Antibody side chains against a clostridial ribosomal protein

How does an antibody grip a surface crowded with charges of both signs? This site on the HS6-type ribosomal protein (S12/L30/L7a) from Clostridia mixes lysines and carboxylates with a few hydrophobic side chains, largely on helices. Covering a charged group strips away its water, a cost that a binder has to repay. All the structures and binding outcomes here come from computation, and none has been measured.

The target: MADRIYSFLGLATKAGKIVSGEESCERALKKSLVSLVIVAEDASHNTKKKFLDACKFRNVEFRIFGQKDILGKFTGKNIRSVVAILDKSFSKRLVELIDSSVNNGCGGEDIGKD

The starting antibody Fv: VH: QVQLQESGPGLVKPSETLSLTCTVSGFSVKNQELHWVRQAPGKGLEWLGVIFGDLGTFYNTPFTSRLTISVDTSKNQFSLKLSSVTAADTAVYYCARLFAFGLLHWGQGTLVTVSS VL: EIVLTQSPDFQSVTPKEKVTITCRASQSVDDRLHWYQQKPDQSPKLLIKHATTLESGIPSRFSGSGSGTDFTLTINSLEAEDAATYYCQQGLSLPSTFGQGTKLEIK

Predicted structure:
């Protein structure tokens, strides 16, 4: 599941439909170019909140997914806390894949603490 | 298999606080967009508010002074508190989860009656 | 706040007929308009997401169309089990809003 998500991010990057990095994503949001923002799970709470608020203000889809190093790798960078997808078709598919990937039992992640 | 289940008192006295918990299985409430919706008897659906994990909440305008939505990741639950209730708050209360672009997963609903 | 107005409020329908329900938004919601079916004493059930996308497990007689402010839910050949109340919902902007509902009954 995660492999498909990262593969789609790579395709979107190759097609020129990705912006990455906090400043670049903020600028793209202000220009109304963004269909989806993905913030890494290991990004800071402040980064997550900043982009959640910006996305909800601008009616843009927002998801928390992945790790900074892997997001950077598949967007052609070293480390990226934030990526923005500029294409509606890629965004729709990514949202469906991301939401499907988090369908784990509540006893499997943070809940069990086993 | 994704399931949501509302629980709480079915009867609440006027002026008191209505308190409900949604218990979730099949996914973690962490980093999820989770909603509360209610339906007064014989009426339509009314959106109450949303929580975005530990990142914040947004409440529908009539409820901003009375509504609190919170999440407890250790119990895999999220909750609703509505203060200073009146008979107008009598409704079936639903918890729901955004999946892709719609509210796909709903609890069965719980009727809360506000009466002396 | 974005107001959604459904039409009609109520319709008595004959099995196998085509049924059309409309939803008009007070301002553009792009394609972030979703349709739900609710039977008596049941939770709402997502039928159509993103204006036109049929949710998995929903019969193909249901379809959605529209974008911007004007949206339509169509049931091409009504079945008796489709008697229910139908709601549109916009998921673009907070607060999220529902239409007032359209009740379908079988003649």
């Amino acid at each position: 599941m995660a492999d498909r998500i990262y593969s789609f991010l790579g395709l979107a990057t190759k097609a020129g439909k990705i912006v990455s990095g906090e400043e670049s994503c903020e600028r793209a949001l202000k220009k109304s170019l963004v269909s989806l923002v993905i913030v890494a799970e290991d990004a800071s709470h402040n980064t997550k909140k900043k982009f959640l608020d910006a996305c909800k203000f601008r009616n843009v889809e927002f998801r928390i997914f992945g790790q900074k190093d892997i997001l950077g790798k598949f967007t052609g960078k070293n480390i990226r806390s934030v990526v923005a997808i500029l294409d509606k078709s890629f965004s729709k598919r990514l949202v469906e894949l991301i939401d499907s990937s988090v369908n784990n039992g509540c006893g499997g992640e943070d809940i069990g603490k086993d | 298999q994704v399931q949501l289940q509302e629980s709480g008192p079915g009867l609440v006295k006027p002026s008191e606080t209505l308190s409900l918990t949604c218990t979730v299985s099949g996914f973690s409430v962490k980093n999820q967009e989770l909603h509360w919706v209610r339906q007064a008897p014989g009426k339509g659906l009314e959106w109450l508010g949303v929580i975005f994990g530990d990142l914040g909440t947004f409440y529908n305008t009539p409820f901003t002074s009375r509504l609190t939505i919170s999440v407890d990741t250790s119990k895999n639950q999220f909750s609703l508190k509505l203060s200073s209730v009146t008979a107008a708050d009598t409704a079936v209360y639903y918890c729901a989860r955004l999946f892709a672009f719609g509210l796909l997963h709903w609890g069965q609903g719980t009727l809360v009656t506000v009466s002396s | 706040e974005i107001v959604l107005t459904q039409s009609p409020d109520f319709q008595s329908v004959t099995p196998k007929e085509k049924v059309t329900i409309t939803c008009r938004a007070s301002q553009s919601v792009d394609d972030r308009l979703h349709w739900y079916q609710q039977k008596p004493d049941q939770s709402p059930k997502l039928l159509i997401k993103h204006a036109t996308t049929l949710e998995s497990g929903i019969p193909s007689r249901f379809s959605g169309s529209g974008s911007g402010t004007d949206f339509t839910l169509t049931i091409n050949s009504l079945e008796a089990e489709d008697a229910a109340t139908y709601y549109c919902q916009q998921g673009l902007s907070l607060p999220s809003t529902f239409g007032q509902g359209t009740k379908l009954e079988i003649k």

Numbering runs sequentially along each chain. Each mutant is built from, and compared with, the best design so far, called the parent.

How does light-chain p.Arg32His look for binding? Promising: predicted binding improves, and this mutant becomes the parent. The arginine, in CDR-L1, forms a salt bridge with target Glu61, which the shorter histidine only grazes. The bridge from light-chain Asp30 to target Lys88 also disappears, so the contacts do not explain the gain.

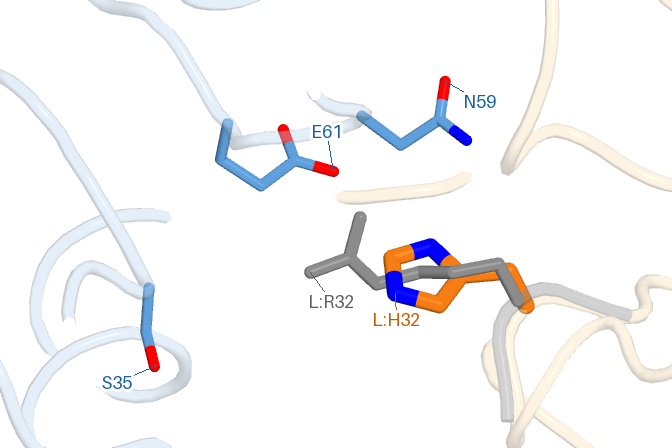
Light-chain p.Arg32His near target Ser35, Asn59 and Glu61, with the old side chain gray, the new one orange and target residues blue. Only one of the repeated predictions is pictured each time, with dashes for its possible hydrogen bonds; the text counts only contacts that most of the models share.

Where does light-chain p.Ser93Leu land relative to the parent? Far below it in the predictions. The serine in CDR-L3 just brushes target Asn59, whereas leucine rests against it. More contact need not help: a hydrocarbon may cover that polar amide without replacing its hydrogen bonds to water.

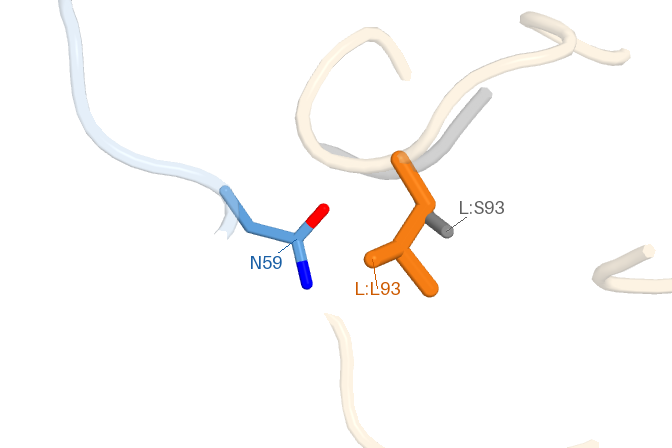
Light-chain p.Ser93Leu beside target Asn59.

Is heavy-chain p.Phe52Leu + p.Phe99His harmful or helpful to the complex? Very harmful, by prediction. In the parent, heavy-chain Phe52 lies against target Leu52 and Lys56, and heavy-chain Phe99 against target Asp99 and Ser100. The mutant cannot be placed reliably, so its contacts are unknown. One or both phenyl rings probably matter.

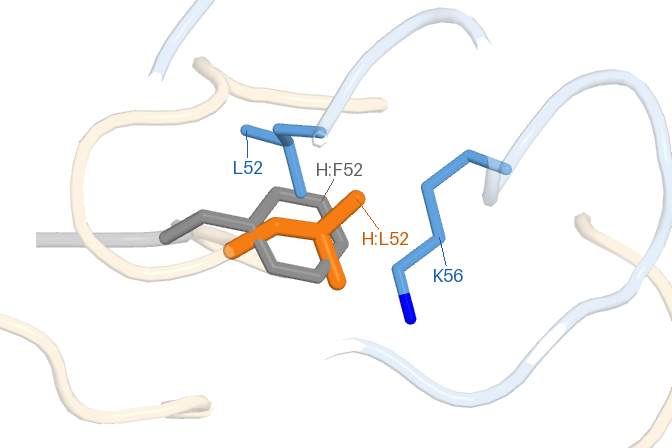
Heavy-chain p.Phe52Leu overlaid on the parent's pose, with target Leu52 and Lys56.

How would you describe the impact of heavy-chain p.Phe101Met + light-chain p.Leu92Ile on predicted binding? Positive, most likely, and both changes go forward. Methionine keeps the ring's contacts with target Glu61, Lys92 and Val95. Isoleucine, branching closer to the backbone, retains leucine's contact with target Asn59 and adds Val60 and Glu61. Heavy-chain Ala100 also settles against target Glu96. This mutant alone cannot divide the credit.

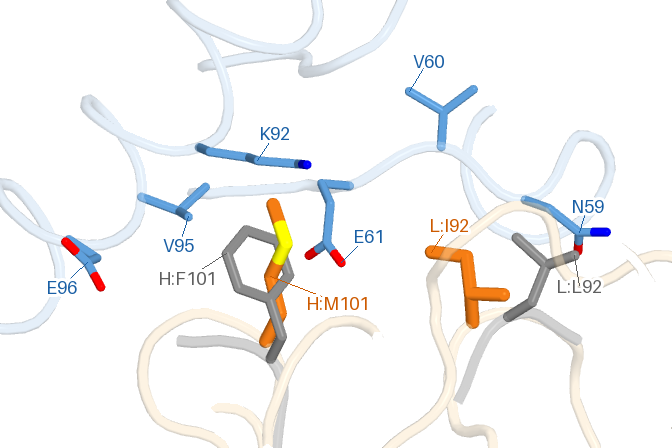
Heavy-chain p.Phe101Met + light-chain p.Leu92Ile among target Asn59, Val60, Glu61, Lys92, Val95 and Glu96.

Is heavy-chain p.Ala100Tyr likely to strengthen binding? No, it is predicted to weaken it greatly. The alanine's backbone, in CDR-H3, hydrogen-bonds to target Arg63 and Asp99. Tyrosine spreads over target Lys92, Val95 and Glu96, but the Arg63 bond goes, as does the salt bridge from light-chain Lys49 to target Glu96. Its bulk seems to disrupt the surrounding polar pairs.

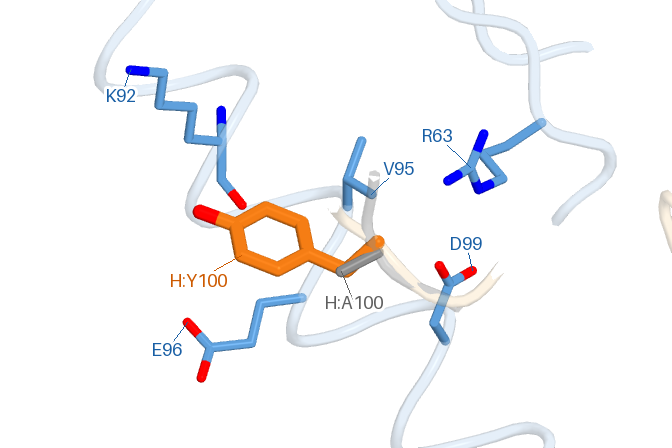
Heavy-chain p.Ala100Tyr with target Arg63, Lys92, Val95, Glu96 and Asp99.

Is the effect of heavy-chain p.Phe27Trp + light-chain p.Ser93Lys on computed affinity positive, negative, or null? Negative. Tryptophan meets target Val102 as phenylalanine does, and lysine lies more fully against target Asn59 than serine. Heavy-chain Gln32 gains contact with target Val102, and heavy-chain Arg97 bonds to the backbone of target Asp99. These additions leave the decline unexplained.

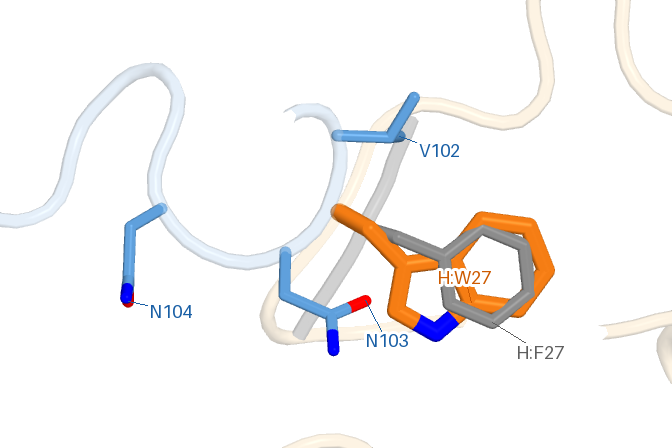
Heavy-chain p.Phe27Trp near target Val102, Asn103 and Asn104.

How does heavy-chain p.Gln32Tyr look for binding? Poor; modelled binding deteriorates sharply. Glutamine only skims target Val102, while tyrosine finds no lasting contact and the antibody takes a different pose. Perhaps the rigid ring does not fit where the flexible amide sits in CDR-H1.

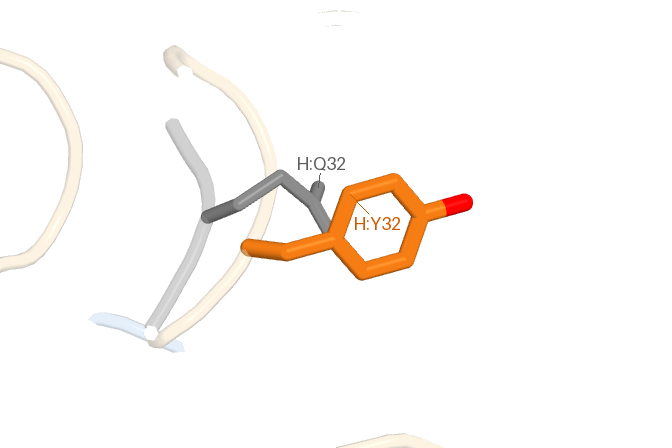
Heavy-chain p.Gln32Tyr, with the parent overlaid on the mutant's pose.

Where does heavy-chain p.Phe27Ile + p.Phe99Asn land relative to the parent? Far below it, as computed. Isoleucine loses the ring's hold on target Val102, and asparagine keeps only a trace of contact with target Asp99, leaving Ser100. The pose shifts: light-chain His32 gains a hydrogen bond to target Glu61, but heavy-chain contacts with target Phe62, Glu96 and Glu61 fall away. The lost aromatic surface may help seat the antibody, though neither change is isolated.

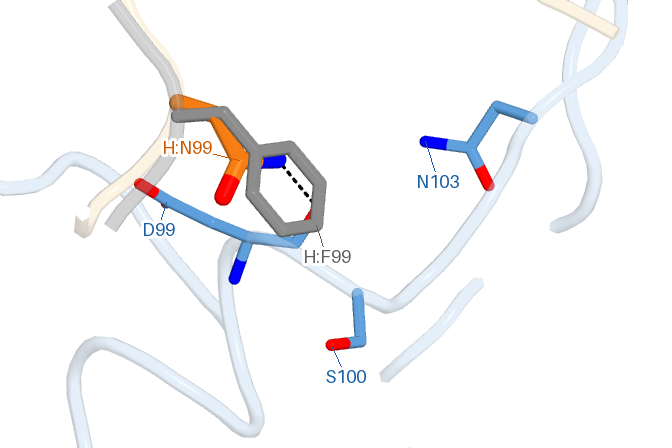
Heavy-chain p.Phe99Asn with target Asp99, Ser100 and Asn103.

Is light-chain p.Ile92Asn harmful or helpful to the modelled complex? Severely harmful. Isoleucine covers target Asn59, Val60 and Glu61; with asparagine, no dependable arrangement emerges. The two side chains are not very different in size, which suggests that this spot needs nonpolar surface.

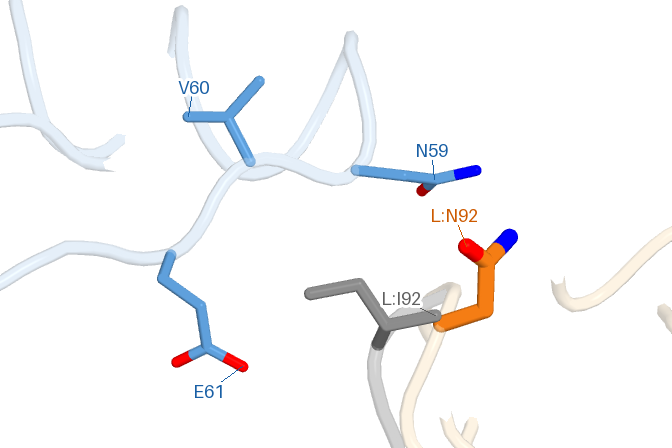
Light-chain p.Ile92Asn overlaid on the parent's pose, with target Asn59, Val60 and Glu61.

How would you describe the impact of light-chain p.Asp31Tyr on binding? Strongly negative, the prediction says. Aspartate makes a salt bridge with target Lys92. Tyrosine leans on target Lys88 and Lys92 but cannot balance their charge, a plausible reason for the drop. Light-chain His50 also loses its hydrogen bond to target Lys92, and heavy-chain Phe27 leaves target Val102.

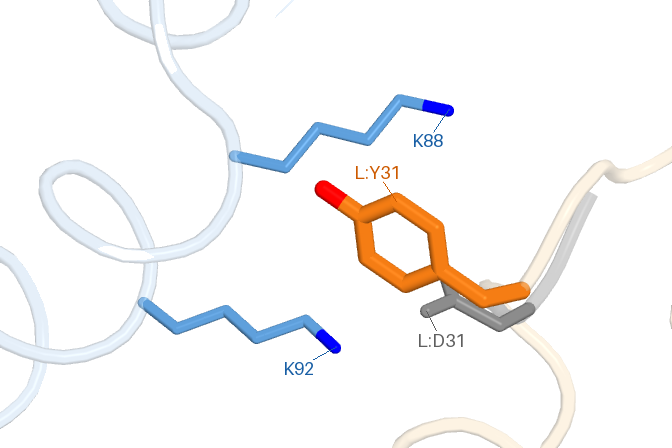
Light-chain p.Asp31Tyr beside target Lys88 and Lys92.

Is heavy-chain p.Leu55Val likely to strengthen binding? Yes, that is the prediction, and this mutant becomes the parent. Leucine, in CDR-H2, touches target His45, Lys48, Leu52 and Phe62, with a backbone hydrogen bond to Lys49. Valine nestles against target Lys48, Lys49 and Leu52. Heavy-chain Arg97 gains a bond to the backbone of target Asp99, while heavy-chain Glu33 loses its bridge to target Lys56. The compact side chain may fit this helix better.

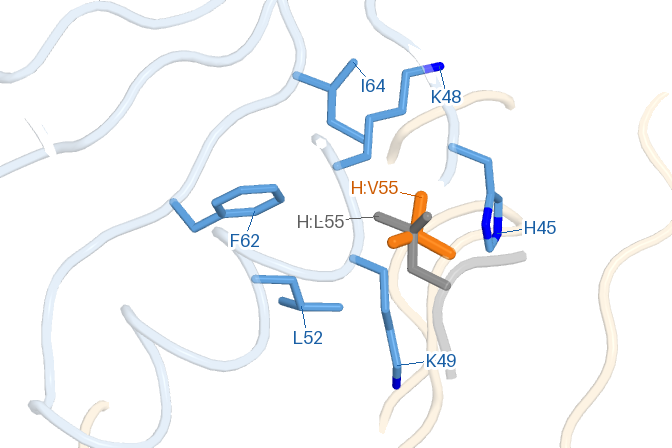
Heavy-chain p.Leu55Val among target His45, Lys48, Lys49, Leu52, Phe62 and Ile64.

Is the effect of light-chain p.His32Arg on predicted affinity positive, negative, or null? About null, so histidine stays. Arginine restores the salt bridge to target Glu61, but light-chain Lys49, His50 and Ile92 lose their respective links to target Glu96, Lys92 and Val60. In this parent, the gain and losses appear to cancel.

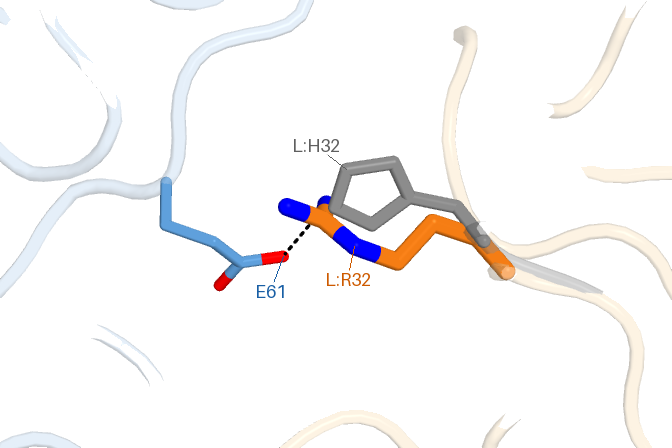
Light-chain p.His32Arg beside target Glu61.

How does heavy-chain p.Gly26Tyr + p.Phe52Leu look for binding? Very poor; computed binding falls steeply. Glycine makes a backbone-to-backbone hydrogen bond with target Asn104, whereas tyrosine merely brushes target Val102 and Asn103. The new leucine keeps target Leu52 and trades Lys56 for Phe62 and Ile64, while heavy-chain Glu33 regains its bridge to that lysine. Losing the backbone bond, the phenyl ring or both could be responsible.

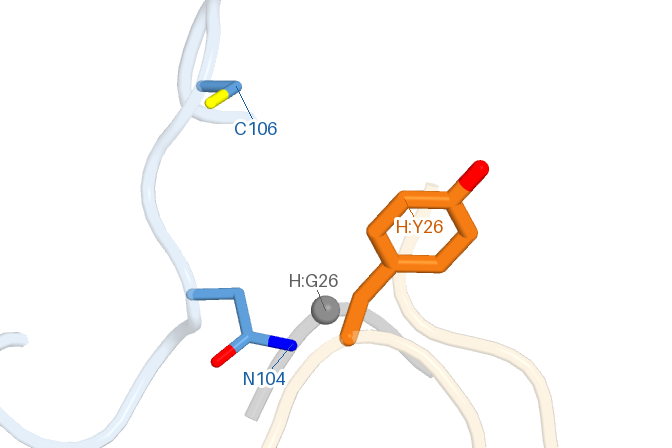
Heavy-chain p.Gly26Tyr near target Asn104 and Cys106.

Where does heavy-chain p.Phe58Ser + light-chain p.Ser93Pro land relative to the parent? Below it, by prediction. The new serine gives up the ring's contacts with target Leu52 and Lys56, and proline only skirts target Lys56 through Asn59. Light-chain His32 gains a bond to the backbone of target Asn59, but polar links to target Arg63, Glu96 and Asp99 are lost. Either reduced packing or a stiffened loop might be at fault.

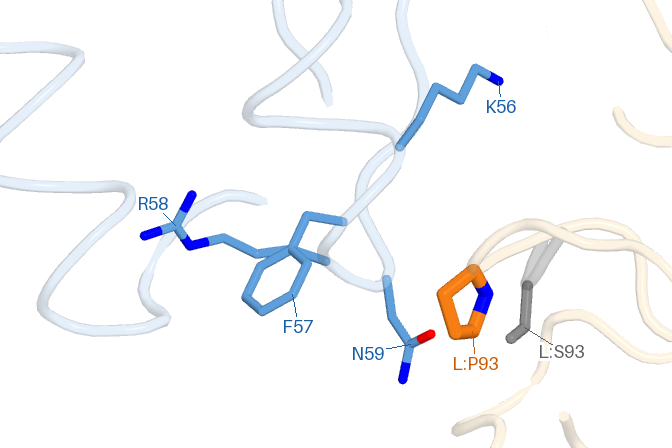
Light-chain p.Ser93Pro along target Lys56, Phe57, Arg58 and Asn59.

Is heavy-chain p.Met101Phe harmful or helpful to the complex? Neither; it is predicted to be roughly neutral, and methionine stays. Both side chains meet target Glu61, Lys92 and Val95, although with phenylalanine heavy-chain Arg97 loses its bond to target Asp99, and light-chain Asp30 its bridge to target Lys88, present again in this parent. This reversal suggests that light-chain Ile92 supplies most of the earlier paired gain.

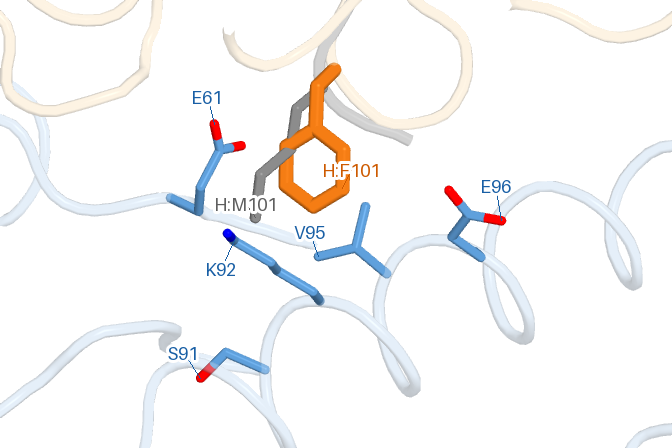
Heavy-chain p.Met101Phe with target Glu61, Ser91, Lys92, Val95 and Glu96.

How would you describe the impact of heavy-chain p.Ser28Arg on modelled binding? Negligible, most likely, and the parent stands. Serine grazes target Val102, and arginine adds only a glancing contact with target Asp110. No salt bridge forms, so the new charge presumably stays mostly in water.

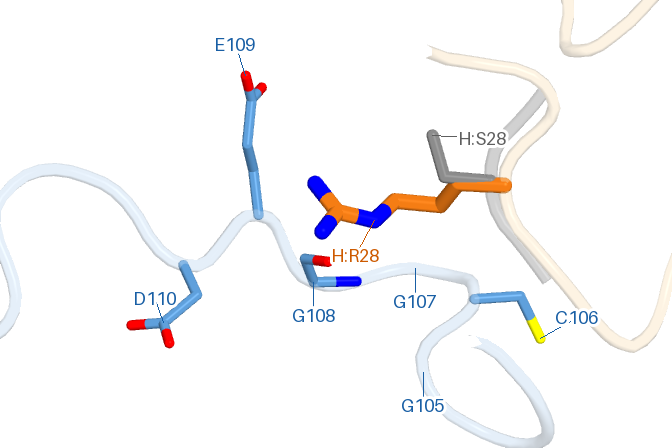
Heavy-chain p.Ser28Arg near the target stretch from Gly105 to Asp110.

Is heavy-chain p.Phe27Asn + p.Lys30Leu likely to strengthen binding? No, it is expected to weaken it. Asparagine exchanges the ring's contact with target Val102 for a hydrogen bond to the backbone of target Asn103. Meanwhile, heavy-chain Arg97 and Ala100 lose their bonds to target Asn103 and Arg63, respectively. Neither lysine nor leucine at heavy-chain position 30 holds the target, so the lost ring is the likelier cause, though unproven.

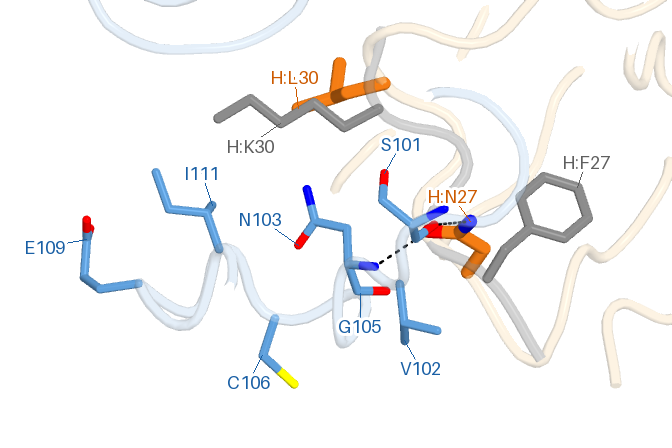
Heavy-chain p.Phe27Asn + p.Lys30Leu near target residues including Ser101, Val102 and Asn103.

The best design overall carries heavy-chain p.Leu55Val + p.Phe101Met and light-chain p.Arg32His + p.Leu92Ile. It is predicted to bind far better than the start, with a confidently modelled interface.

Its sequence: VH: QVQLQESGPGLVKPSETLSLTCTVSGFSVKNQELHWVRQAPGKGLEWLGVIFGDVGTFYNTPFTSRLTISVDTSKNQFSLKLSSVTAADTAVYYCARLFAMGLLHWGQGTLVTVSS VL: EIVLTQSPDFQSVTPKEKVTITCRASQSVDDHLHWYQQKPDQSPKLLIKHATTLESGIPSRFSGSGSGTDFTLTINSLEAEDAATYYCQQGISLPSTFGQGTKLEIK

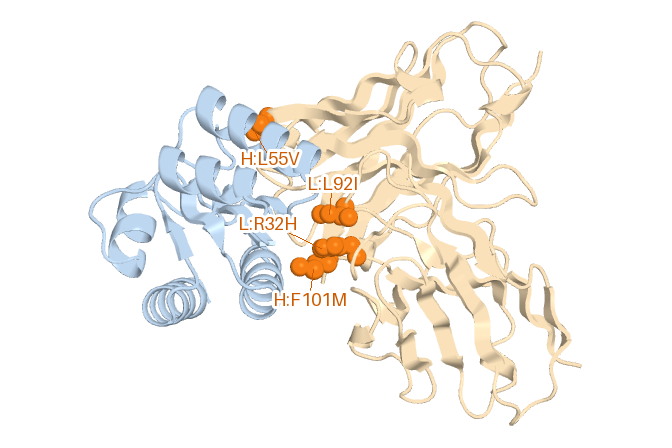
The whole final complex, with the target pale blue, the antibody pale orange and side chains that differ from the start as orange spheres.

What, then, does this target want? The predictions favor compact, branched hydrocarbons at two places: heavy-chain Val55 against target Lys48, Lys49 and Leu52, and light-chain Ile92 across target Asn59 to Glu61. Heavy-chain position 101 accepts methionine or phenylalanine. On the evidence of paired changes only, they also favor keeping heavy-chain Phe52 and Phe58 over target Leu52 and Lys56, heavy-chain Phe99 on target Asp99 and Ser100, and heavy-chain Gly26 and Phe27 along target Val102 to Asn104.

Among polar contacts, they favor light-chain Asp31 opposite target Lys92, and a small heavy-chain Ala100 whose backbone can reach target Arg63 and Asp99. They disfavor tyrosine at either position or at heavy-chain 32, asparagine at light-chain 92, and leucine in place of light-chain Ser93. Extra contact here is generally a poor predicted trade when it displaces established charge pairs and backbone hydrogen bonds.